The target is a thioredoxin from Actinomycetes: MATQTLTQQNFDEVITGNDVVLVDFWASWCGPCRSFAPTFEASSEKHTDVVHGKVDTEAEQGLAAAANIRSIPTIMAFREGVLVFAQPGALPPAALEDLVTQVKGLDMDEVRKQIAEQASAAE

The starting design is an 83-residue helical minibinder: DEELAKEAEREFRKAVRKAERAIRKKPTKKDKKKAAKEGFKELEKIYKRAQKLFKEKGLPFPASVLGLMLQIARLQLMRAALQ

Co-folded model of the target and the binder:
């Protein structure tokens, strides 16, 4: 209900336009994906300030390849447009709650500083 | 244009593989981290060149795919440097 379908057309705008975005990469033939879906949906209903996006890897092969998806489900989290978490495997409800809390608690000035240091020859 | 986007994607993937190989050759974690930094810098150059090319041709930049590829590569090279 509160989850949003992400496609190649809207992925970038959703990621960059929202403070916290969680992404579930899934496919209809994937049993563990179907088992995880209720947990992800429940999180989306609880955390209405967090975008819960779903990428159907069969329909969005370009995004799946870009994300280097090797197994599904894979869960990613973005904070202020920055990829801050990527892990294959479903998350139990408590772990998904912890992920939301951790992403919201990130010091993004520090995260962006570390990324800039990795990209700069001066450091 | 889909062909232009696919060519950018291929160039990017080649650069990621090259960077990963360079990291693996280094003997110490310090040298691996330095190689990862240089590899990511090269990837950013490819990304910026693609942005410029799409802008010059008046085409919408495929930010969803290429942007995601860049962020995934950042994590990939960082993980390779920590092995």
């Amino acid at each position: 209900m509160a989850t949003q379908t992400l496609t190649q057309q809207n992925f970038d705008e959703v990621i960059t336009g929202n403070d916290v975005v969680l992404v579930d990469f899934w496919a209809s033939w994937c049993g563990p994906c179907r088992s995880f879906a209720p947990t992800f949906e429940a999180s989306s209903e609880k955390h209405t300030d967090v975008v819960h996006g779903k990428v159907d890897t069969e329909a969005e092969q370009g995004l799946a390849a870009a994300a280097n998806i090797r197994s599904i489900p894979t869960i990613m989290a973005f904070r202020e447009g920055v990829l801050v978490f990527a892990q294959p495997g479903a998350l139990p409800p408590a772990a998904l709650e912890d992920l939301v809390t951790q992403v919201k608690g990130l010091d993004m000035d520090e995260v962006r500083k570390q990324i800039a240091e990795q990209a700069s020859a001066a450091e | 244009d889909e062909e232009l986007a696919k060519e950018a994607e291929r160039e990017f993937r080649k650069a990621v593989r090259k960077a990963e190989r360079a990291i693996r050759k280094k003997p110490t974690k310090k040298d691996k981290k330095k190689a990862a930094k240089e590899g990511f810098k090269e990837l950013e150059k490819i990304y910026k060149r693609a942005q410029k090319l799409f802008k010059e041709k008046g085409l919408p930049f495929p930010a969803s795919v290429l942007g995601l590829m860049l962020q995934i590569a950042r994590l990939q090279l960082m993980r390779a440097a920590l092995q």

The site combines a helical patch of the target (F11, D12, A66, A67), a strand (V82 to A86) and the C-terminal region around Q118 and A119. The binder's third helix makes most of the contacts, and its second helix reaches the C-terminal region.

All structures and binding outcomes here are computed by a model, not measured. Each candidate is compared with the baseline, the best design so far, and all mutations are in the binder.

## Candidate 1: positions 68 and 74

The mutations are L to F at position 68 and R to M at position 74. L68 rests against the target's F11, A66 and A67, while R74 hydrogen-bonds to the backbone of its L83 and touches its I115.

Predicted affinity decreases sharply, and the model finds no reliable binding mode. The ring may crowd leucine's space, and methionine cannot replace arginine's hydrogen bond; either could be responsible.

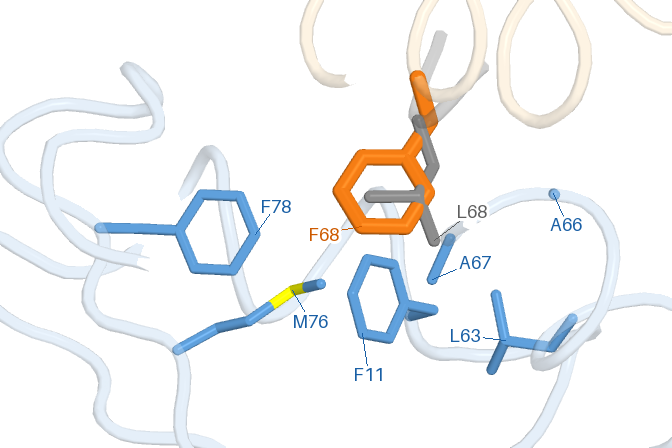
L to F at position 68, with the old side chain in gray, the new in orange, and target residues including F11, A66 and A67 in blue. In every panel, a dashed line is a polar contact in that particular model; the text goes by what most predictions agree on, which may be fewer bonds.

## Candidate 2: positions 65 and 71

Next come V to Y at position 65 and Q to F at position 71. V65 touches the target's Q8. Q71 lies along the target's V82 and L83 and hydrogen-bonds to the G81 and L83 backbone.

This candidate is predicted to bind far worse, and its placement is uncertain. Both rings add bulk, and phenylalanine has no polar group to offer the strand.

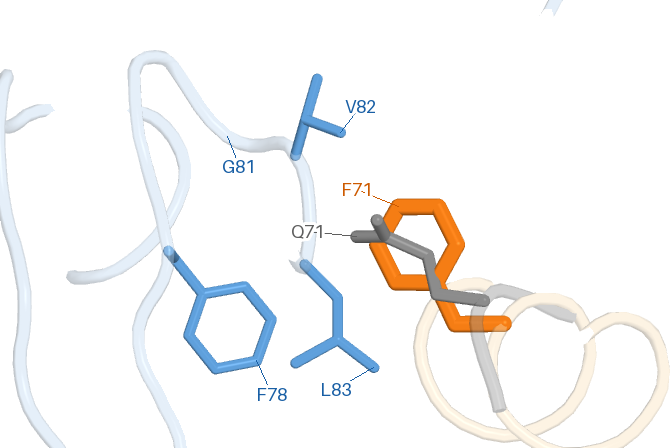
Q to F at position 71, laid onto the earlier design's pose, beside the target's G81, V82 and L83.

## Candidate 3: positions 44 and 76

This candidate has E to P at position 44 and Q to Y at position 76. The old residues only graze the target, at A119 and N68 respectively.

By the model, binding is much less likely, with no dependable pose. Such faint contacts hardly explain the loss. Proline may instead disrupt the binder's second helix, though the tyrosine could contribute.

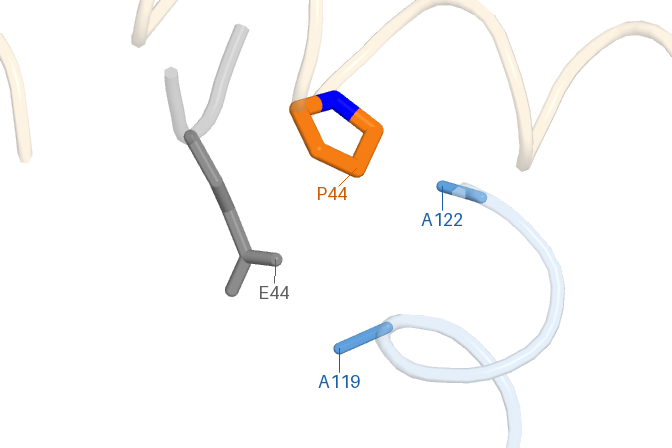
E to P at position 44, near the target's A119 and A122.

## Candidate 4: positions 34 and 72

Here the mutations are K to R at position 34 and I to V at position 72. K34 has no lasting contact with the target, while I72 touches its A67, M76 and L83.

Predicted affinity increases, and both mutations enter the baseline. R34 still makes no stable contact, and V72 keeps only the target's A67. The smaller side chain may let the helix settle more comfortably, but the contacts alone do not explain the gain.

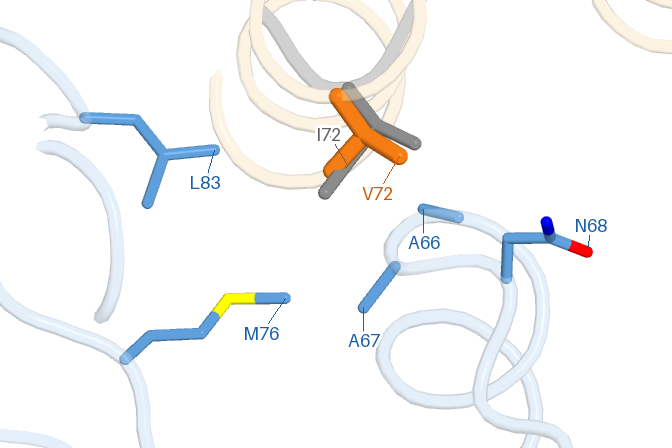
I to V at position 72, with the target's A67, M76 and L83.

## Candidate 5: positions 68 and 71

L to I at position 68 is paired with Q to L at position 71. L68 occupies the patch around the target's F11, and Q71 bonds to the target's strand.

The pair is predicted to bind much worse, and the model cannot place it with confidence. Isoleucine branches closer to the backbone than leucine and may fit differently, while L71 gives up glutamine's hydrogen bonds.

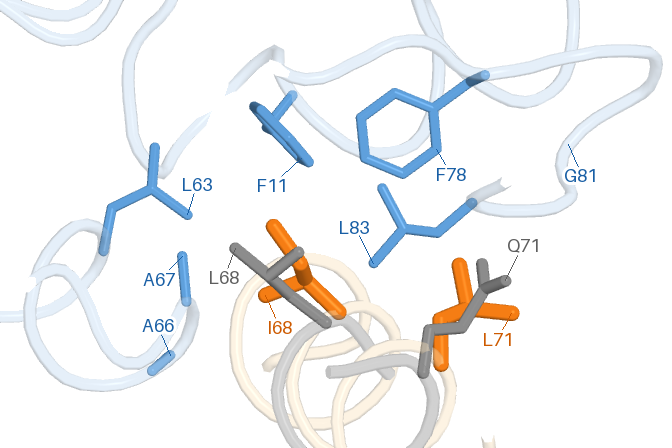
L to I at position 68 and Q to L at position 71, near the target's F11, A67, G81 and L83.

## Candidate 6: positions 65 and 69

The mutations are V to I at position 65, which touches the target's Q8, and M to I at position 69, which touches its A66.

Predicted affinity decreases. I65 keeps the target's Q8 and adds its G62, L63 and A66, while I69 still meets A66. Extra contact is no guarantee of a gain, and the isoleucines may fit awkwardly here.

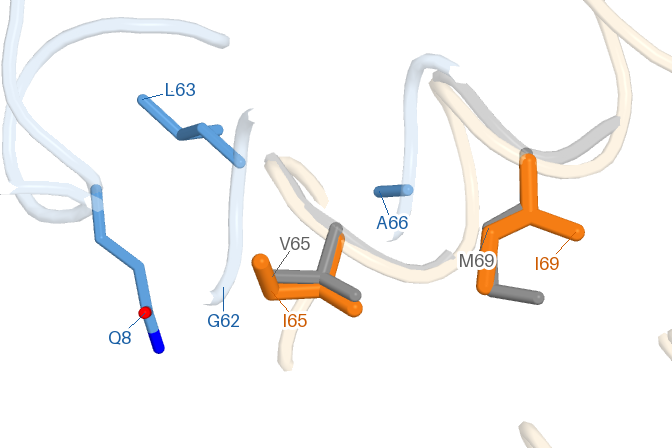
V to I at position 65 and M to I at position 69, with the target's Q8, G62, L63 and A66.

## Candidate 7: positions 64 and 71

This candidate combines S to P at position 64 with Q to M at position 71. S64 hydrogen-bonds to the backbone of the target's Q8 and D12, as Q71 does to its G81 and L83.

The model finds binding far less likely and settles on no clear arrangement. Neither new side chain can donate a hydrogen bond, so both polar anchors are probably lost.

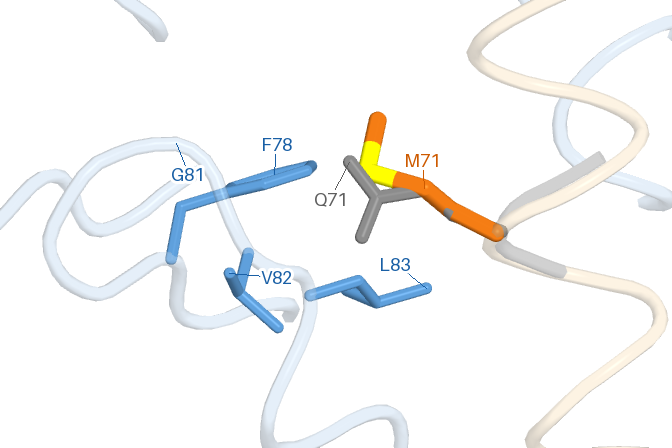
Q to M at position 71, beside the target's F78, G81, V82 and L83.

## Candidate 8: positions 37 and 71

K to R at position 37 accompanies Q to L at position 71. K37 leans on the target's Q118, and Q71 bonds to its G81 and L83.

Predicted affinity falls steeply. R37 keeps the Q118 contact, but L71 loses the hydrogen bonds and touches the target's F78 instead. Every nonpolar replacement for Q71 has come with a large loss, suggesting that the strand needs a polar partner, although none is tested alone.

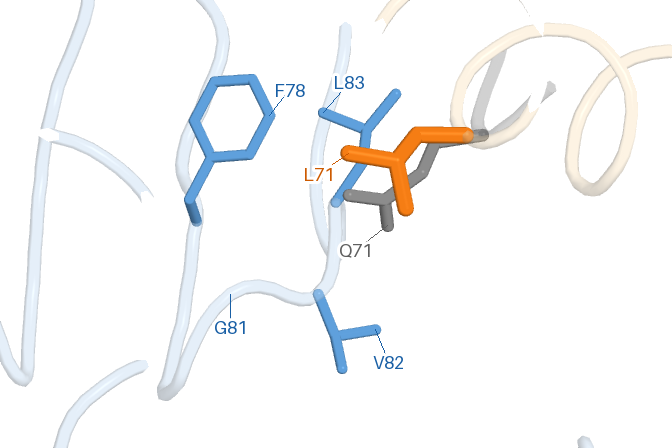
Q to L at position 71, with the target's F78, G81 and L83.

## Candidate 9: positions 13 and 68

The mutations are R to L at position 13, in the first helix, and L to T at position 68. R13 brushes the target's A65 and A66, while L68 sits against its F11, A66 and A67.

This design is predicted to bind far worse. L13 has no persistent contact, and T68 keeps leucine's neighbors. Smaller and more polar, threonine probably fills this hydrophobic patch less well.

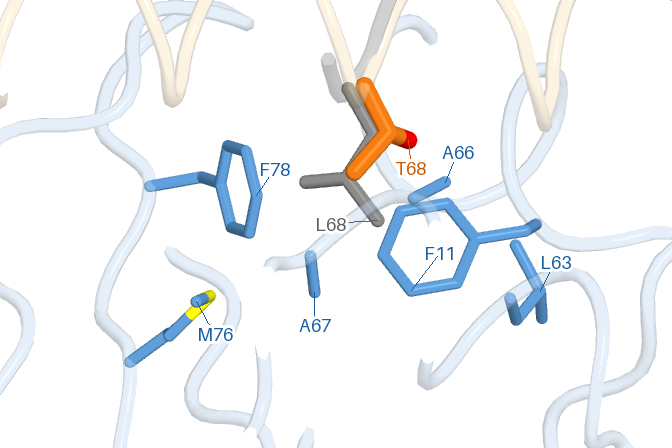
L to T at position 68, facing the target's F11, A66 and A67.

## Candidate 10: positions 68 and 69

Here L to W at position 68 joins M to N at position 69. Both old residues touch the target's A66, and L68 also meets its F11 and A67.

A large decrease in predicted affinity follows, without a trustworthy pose. Tryptophan may be too bulky and asparagine too polar. With larger, smaller and differently branched replacements all accompanying losses, position 68 seems to need leucine's particular shape.

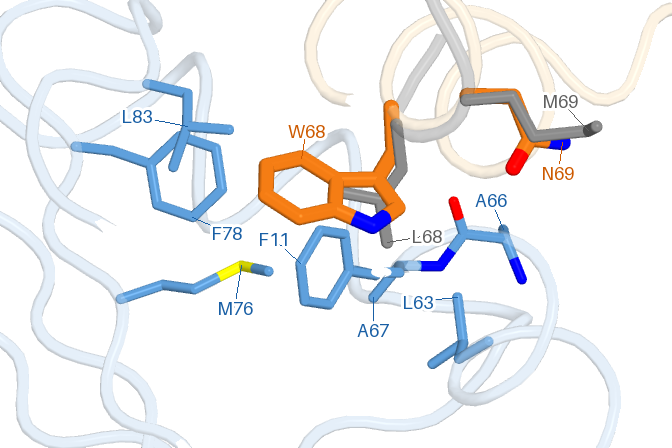
L to W at position 68 and M to N at position 69, laid onto the earlier design's pose, near the target's F11, A66 and A67.

## Candidate 11: positions 64 and 74

The mutations are S to A at position 64 and R to Q at position 74. S64 bonds to the backbone of the target's Q8 and D12, and R74 to that of its L83.

Binding becomes much less likely by the model, which yields no convincing complex. Alanine lacks serine's hydroxyl, and glutamine may be too short to stand in for arginine.

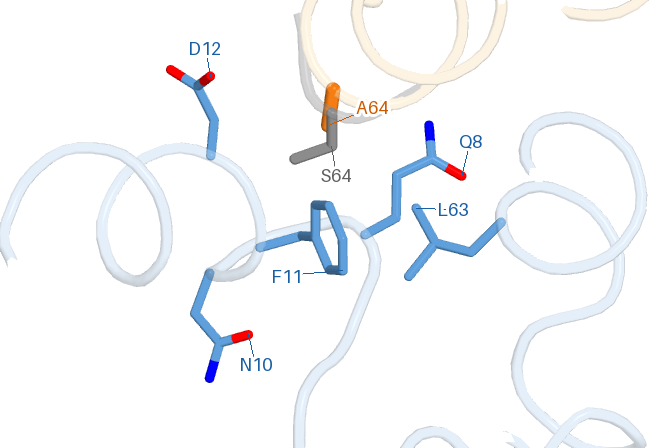
S to A at position 64, near the target's Q8, F11 and D12.

## Candidate 12: positions 44 and 63

This candidate has E to L at position 44 and A to K at position 63. In the baseline, E44 touches the target's A119 and A63 touches its D12.

It is predicted to bind better and becomes the baseline. Both positions keep their partners, but the chemistry looks better matched: leucine offers a nonpolar surface to alanine, and lysine brings positive charge near aspartate. Either or both may account for the gain.

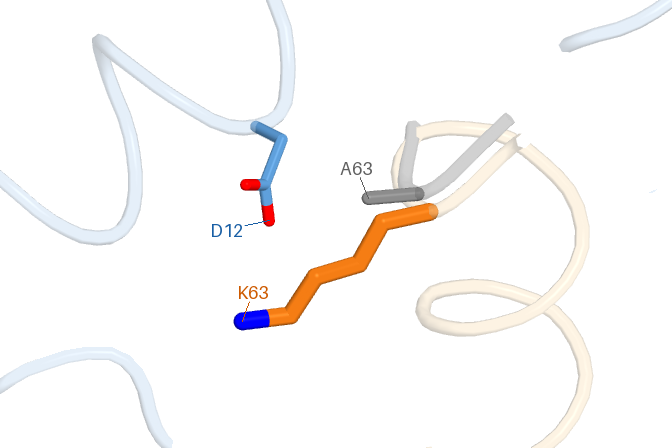
A to K at position 63, beside the target's D12.

## Candidate 13: positions 13 and 64

R to Y at position 13 comes with S to N at position 64. R13 skims the target's A65 and A66, while S64 bonds to its Q8 and D12.

Predicted affinity decreases greatly. Y13 hydrogen-bonds to the backbone of the target's A65 and A66, and the binder's L75 and Q76 gain contacts with the target's F85 and N68. However, N64 keeps the bond to Q8 and loses that to D12. Serine's compact geometry may matter more than these additions.

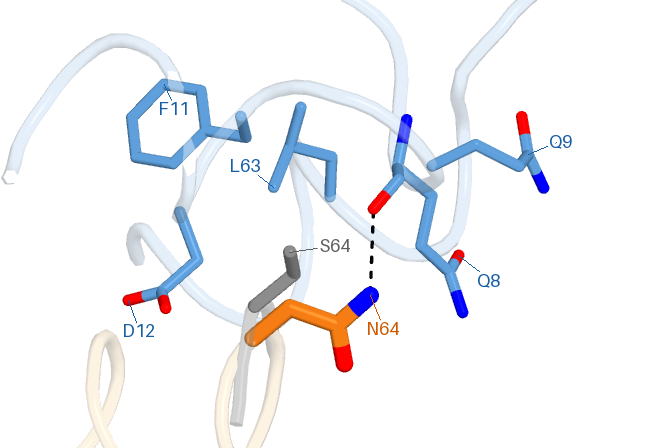
S to N at position 64, with the target's Q8 and D12.

## Candidate 14: positions 41 and 75

The mutations are K to R at position 41, which touches the target's A122, and L to M at position 75, which touches its L83.

Predicted affinity increases, and both are carried forward. R41 now lies against the target's A119, S120 and A121, while M75 stretches along its strand from L83 to A86. Flexible, unbranched methionine plausibly follows the strand better, though arginine may share the credit.

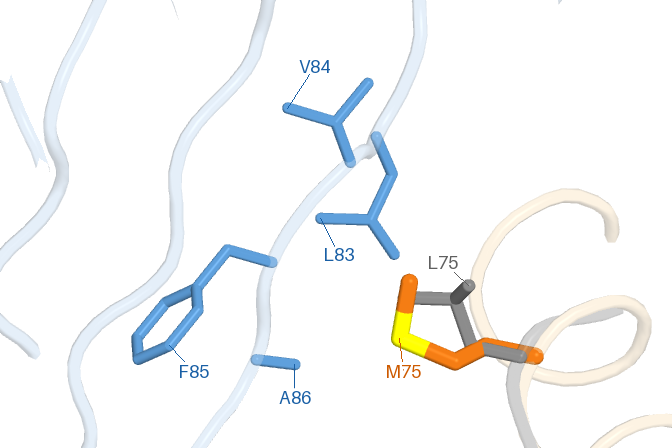
L to M at position 75, along the target's L83, V84, F85 and A86.

## Candidate 15: positions 40 and 75

F to Y at position 40 is combined with M to Q at position 75. F40 rests on the target's Q118 and A119, and M75 spans its L83 to A86.

Predicted affinity is essentially unchanged, so the baseline stays. Y40 keeps the same partners, Q75 retains only the target's L83, and the binder's M78 picks up the target's Q118. Gains may offset losses, or methionine's extra reach may be dispensable.

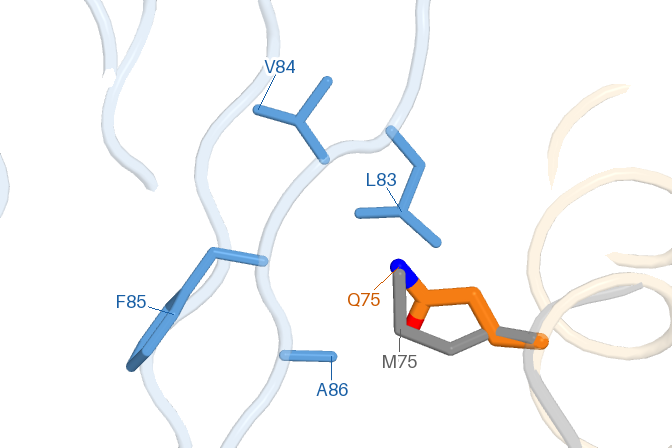
M to Q at position 75, beside the target's strand from L83 to A86.

## Candidate 16: positions 13 and 44

The mutations are R to L at position 13 and L to Y at position 44. R13 lightly touches the target's A65 and A66, and L44 meets its A119.

The model makes this candidate less likely to bind. L13 again has no stable contact, while Y44 stays against A119. The ring may suit that small residue less well, or losing arginine may carry a cost.

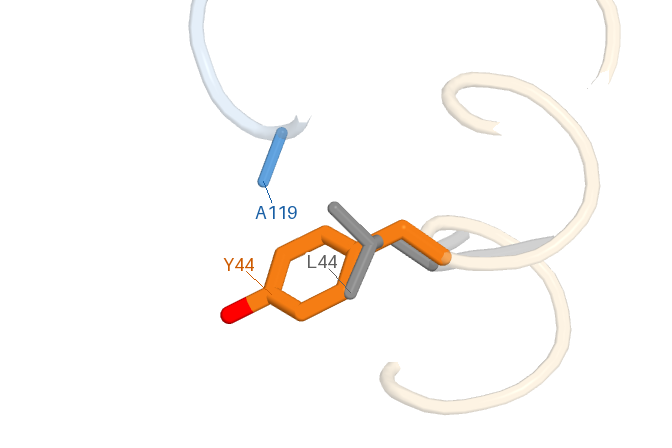
L to Y at position 44, next to the target's A119.

## Candidate 17: positions 64 and 75

This candidate pairs S to A at position 64 with M to Q at position 75. S64 bonds to the target's Q8 and D12, and M75 lies along its strand.

It is predicted to bind worse. A64 touches the target's Q8 without hydrogen bonding, while Q75 contacts only the target's L83, bonding to its backbone. Since Q75 is tolerated in candidate 15, the missing serine hydroxyl is the likelier cause.

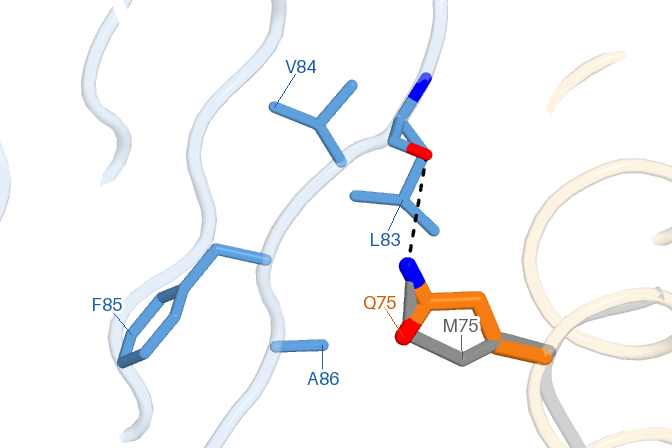
M to Q at position 75, with the target's L83, V84, F85 and A86.

## What the target wants

The best design is candidate 14: DEELAKEAEREFRKAVRKAERAIRKKPTKKDKKRAAKEGFRELLKIYKRAQKLFKEKGLPFPKSVLGLMLQVARMQLMRAALQ

It carries R34, R41, L44, K63, V72 and M75, and is predicted to bind far better than the start, with a confidently modelled interface. In this complex, K63 forms a salt bridge with the target's D12.

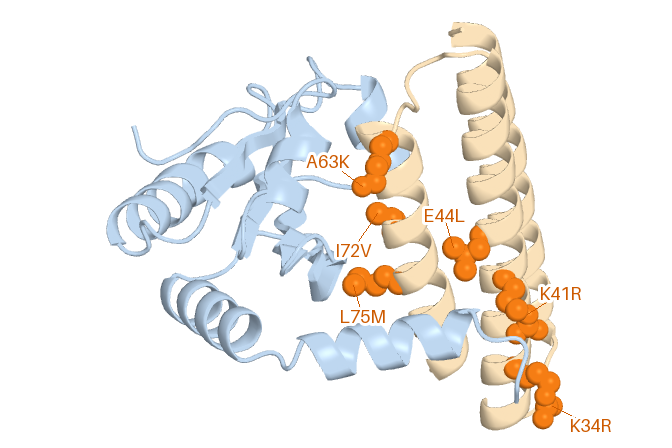
The whole final complex, with the target in pale blue, the binder in pale orange and side chains that differ from the start as orange spheres.

The predictions favor a third helix that hydrogen-bonds to the target's backbone: the binder's S64 to Q8 and D12, Q71 to G81 and L83, R74 to L83, and R79 to A86, the last untested by mutation. Among these anchors, they favor leucine at position 68 against the target's F11, A66 and A67, flanked by the binder's V65, M69 and a compact V72.

Around that core, they favor a positive charge at position 63, a flexible side chain at position 75, and R41 and nonpolar L44 against the target's C-terminal region. These preferences are inferred from paired mutations, so individual contributions remain uncertain. The predictions argue against replacing the polar anchors, reshaping L68 or putting proline within a helix, and against assuming that more contacts mean tighter binding.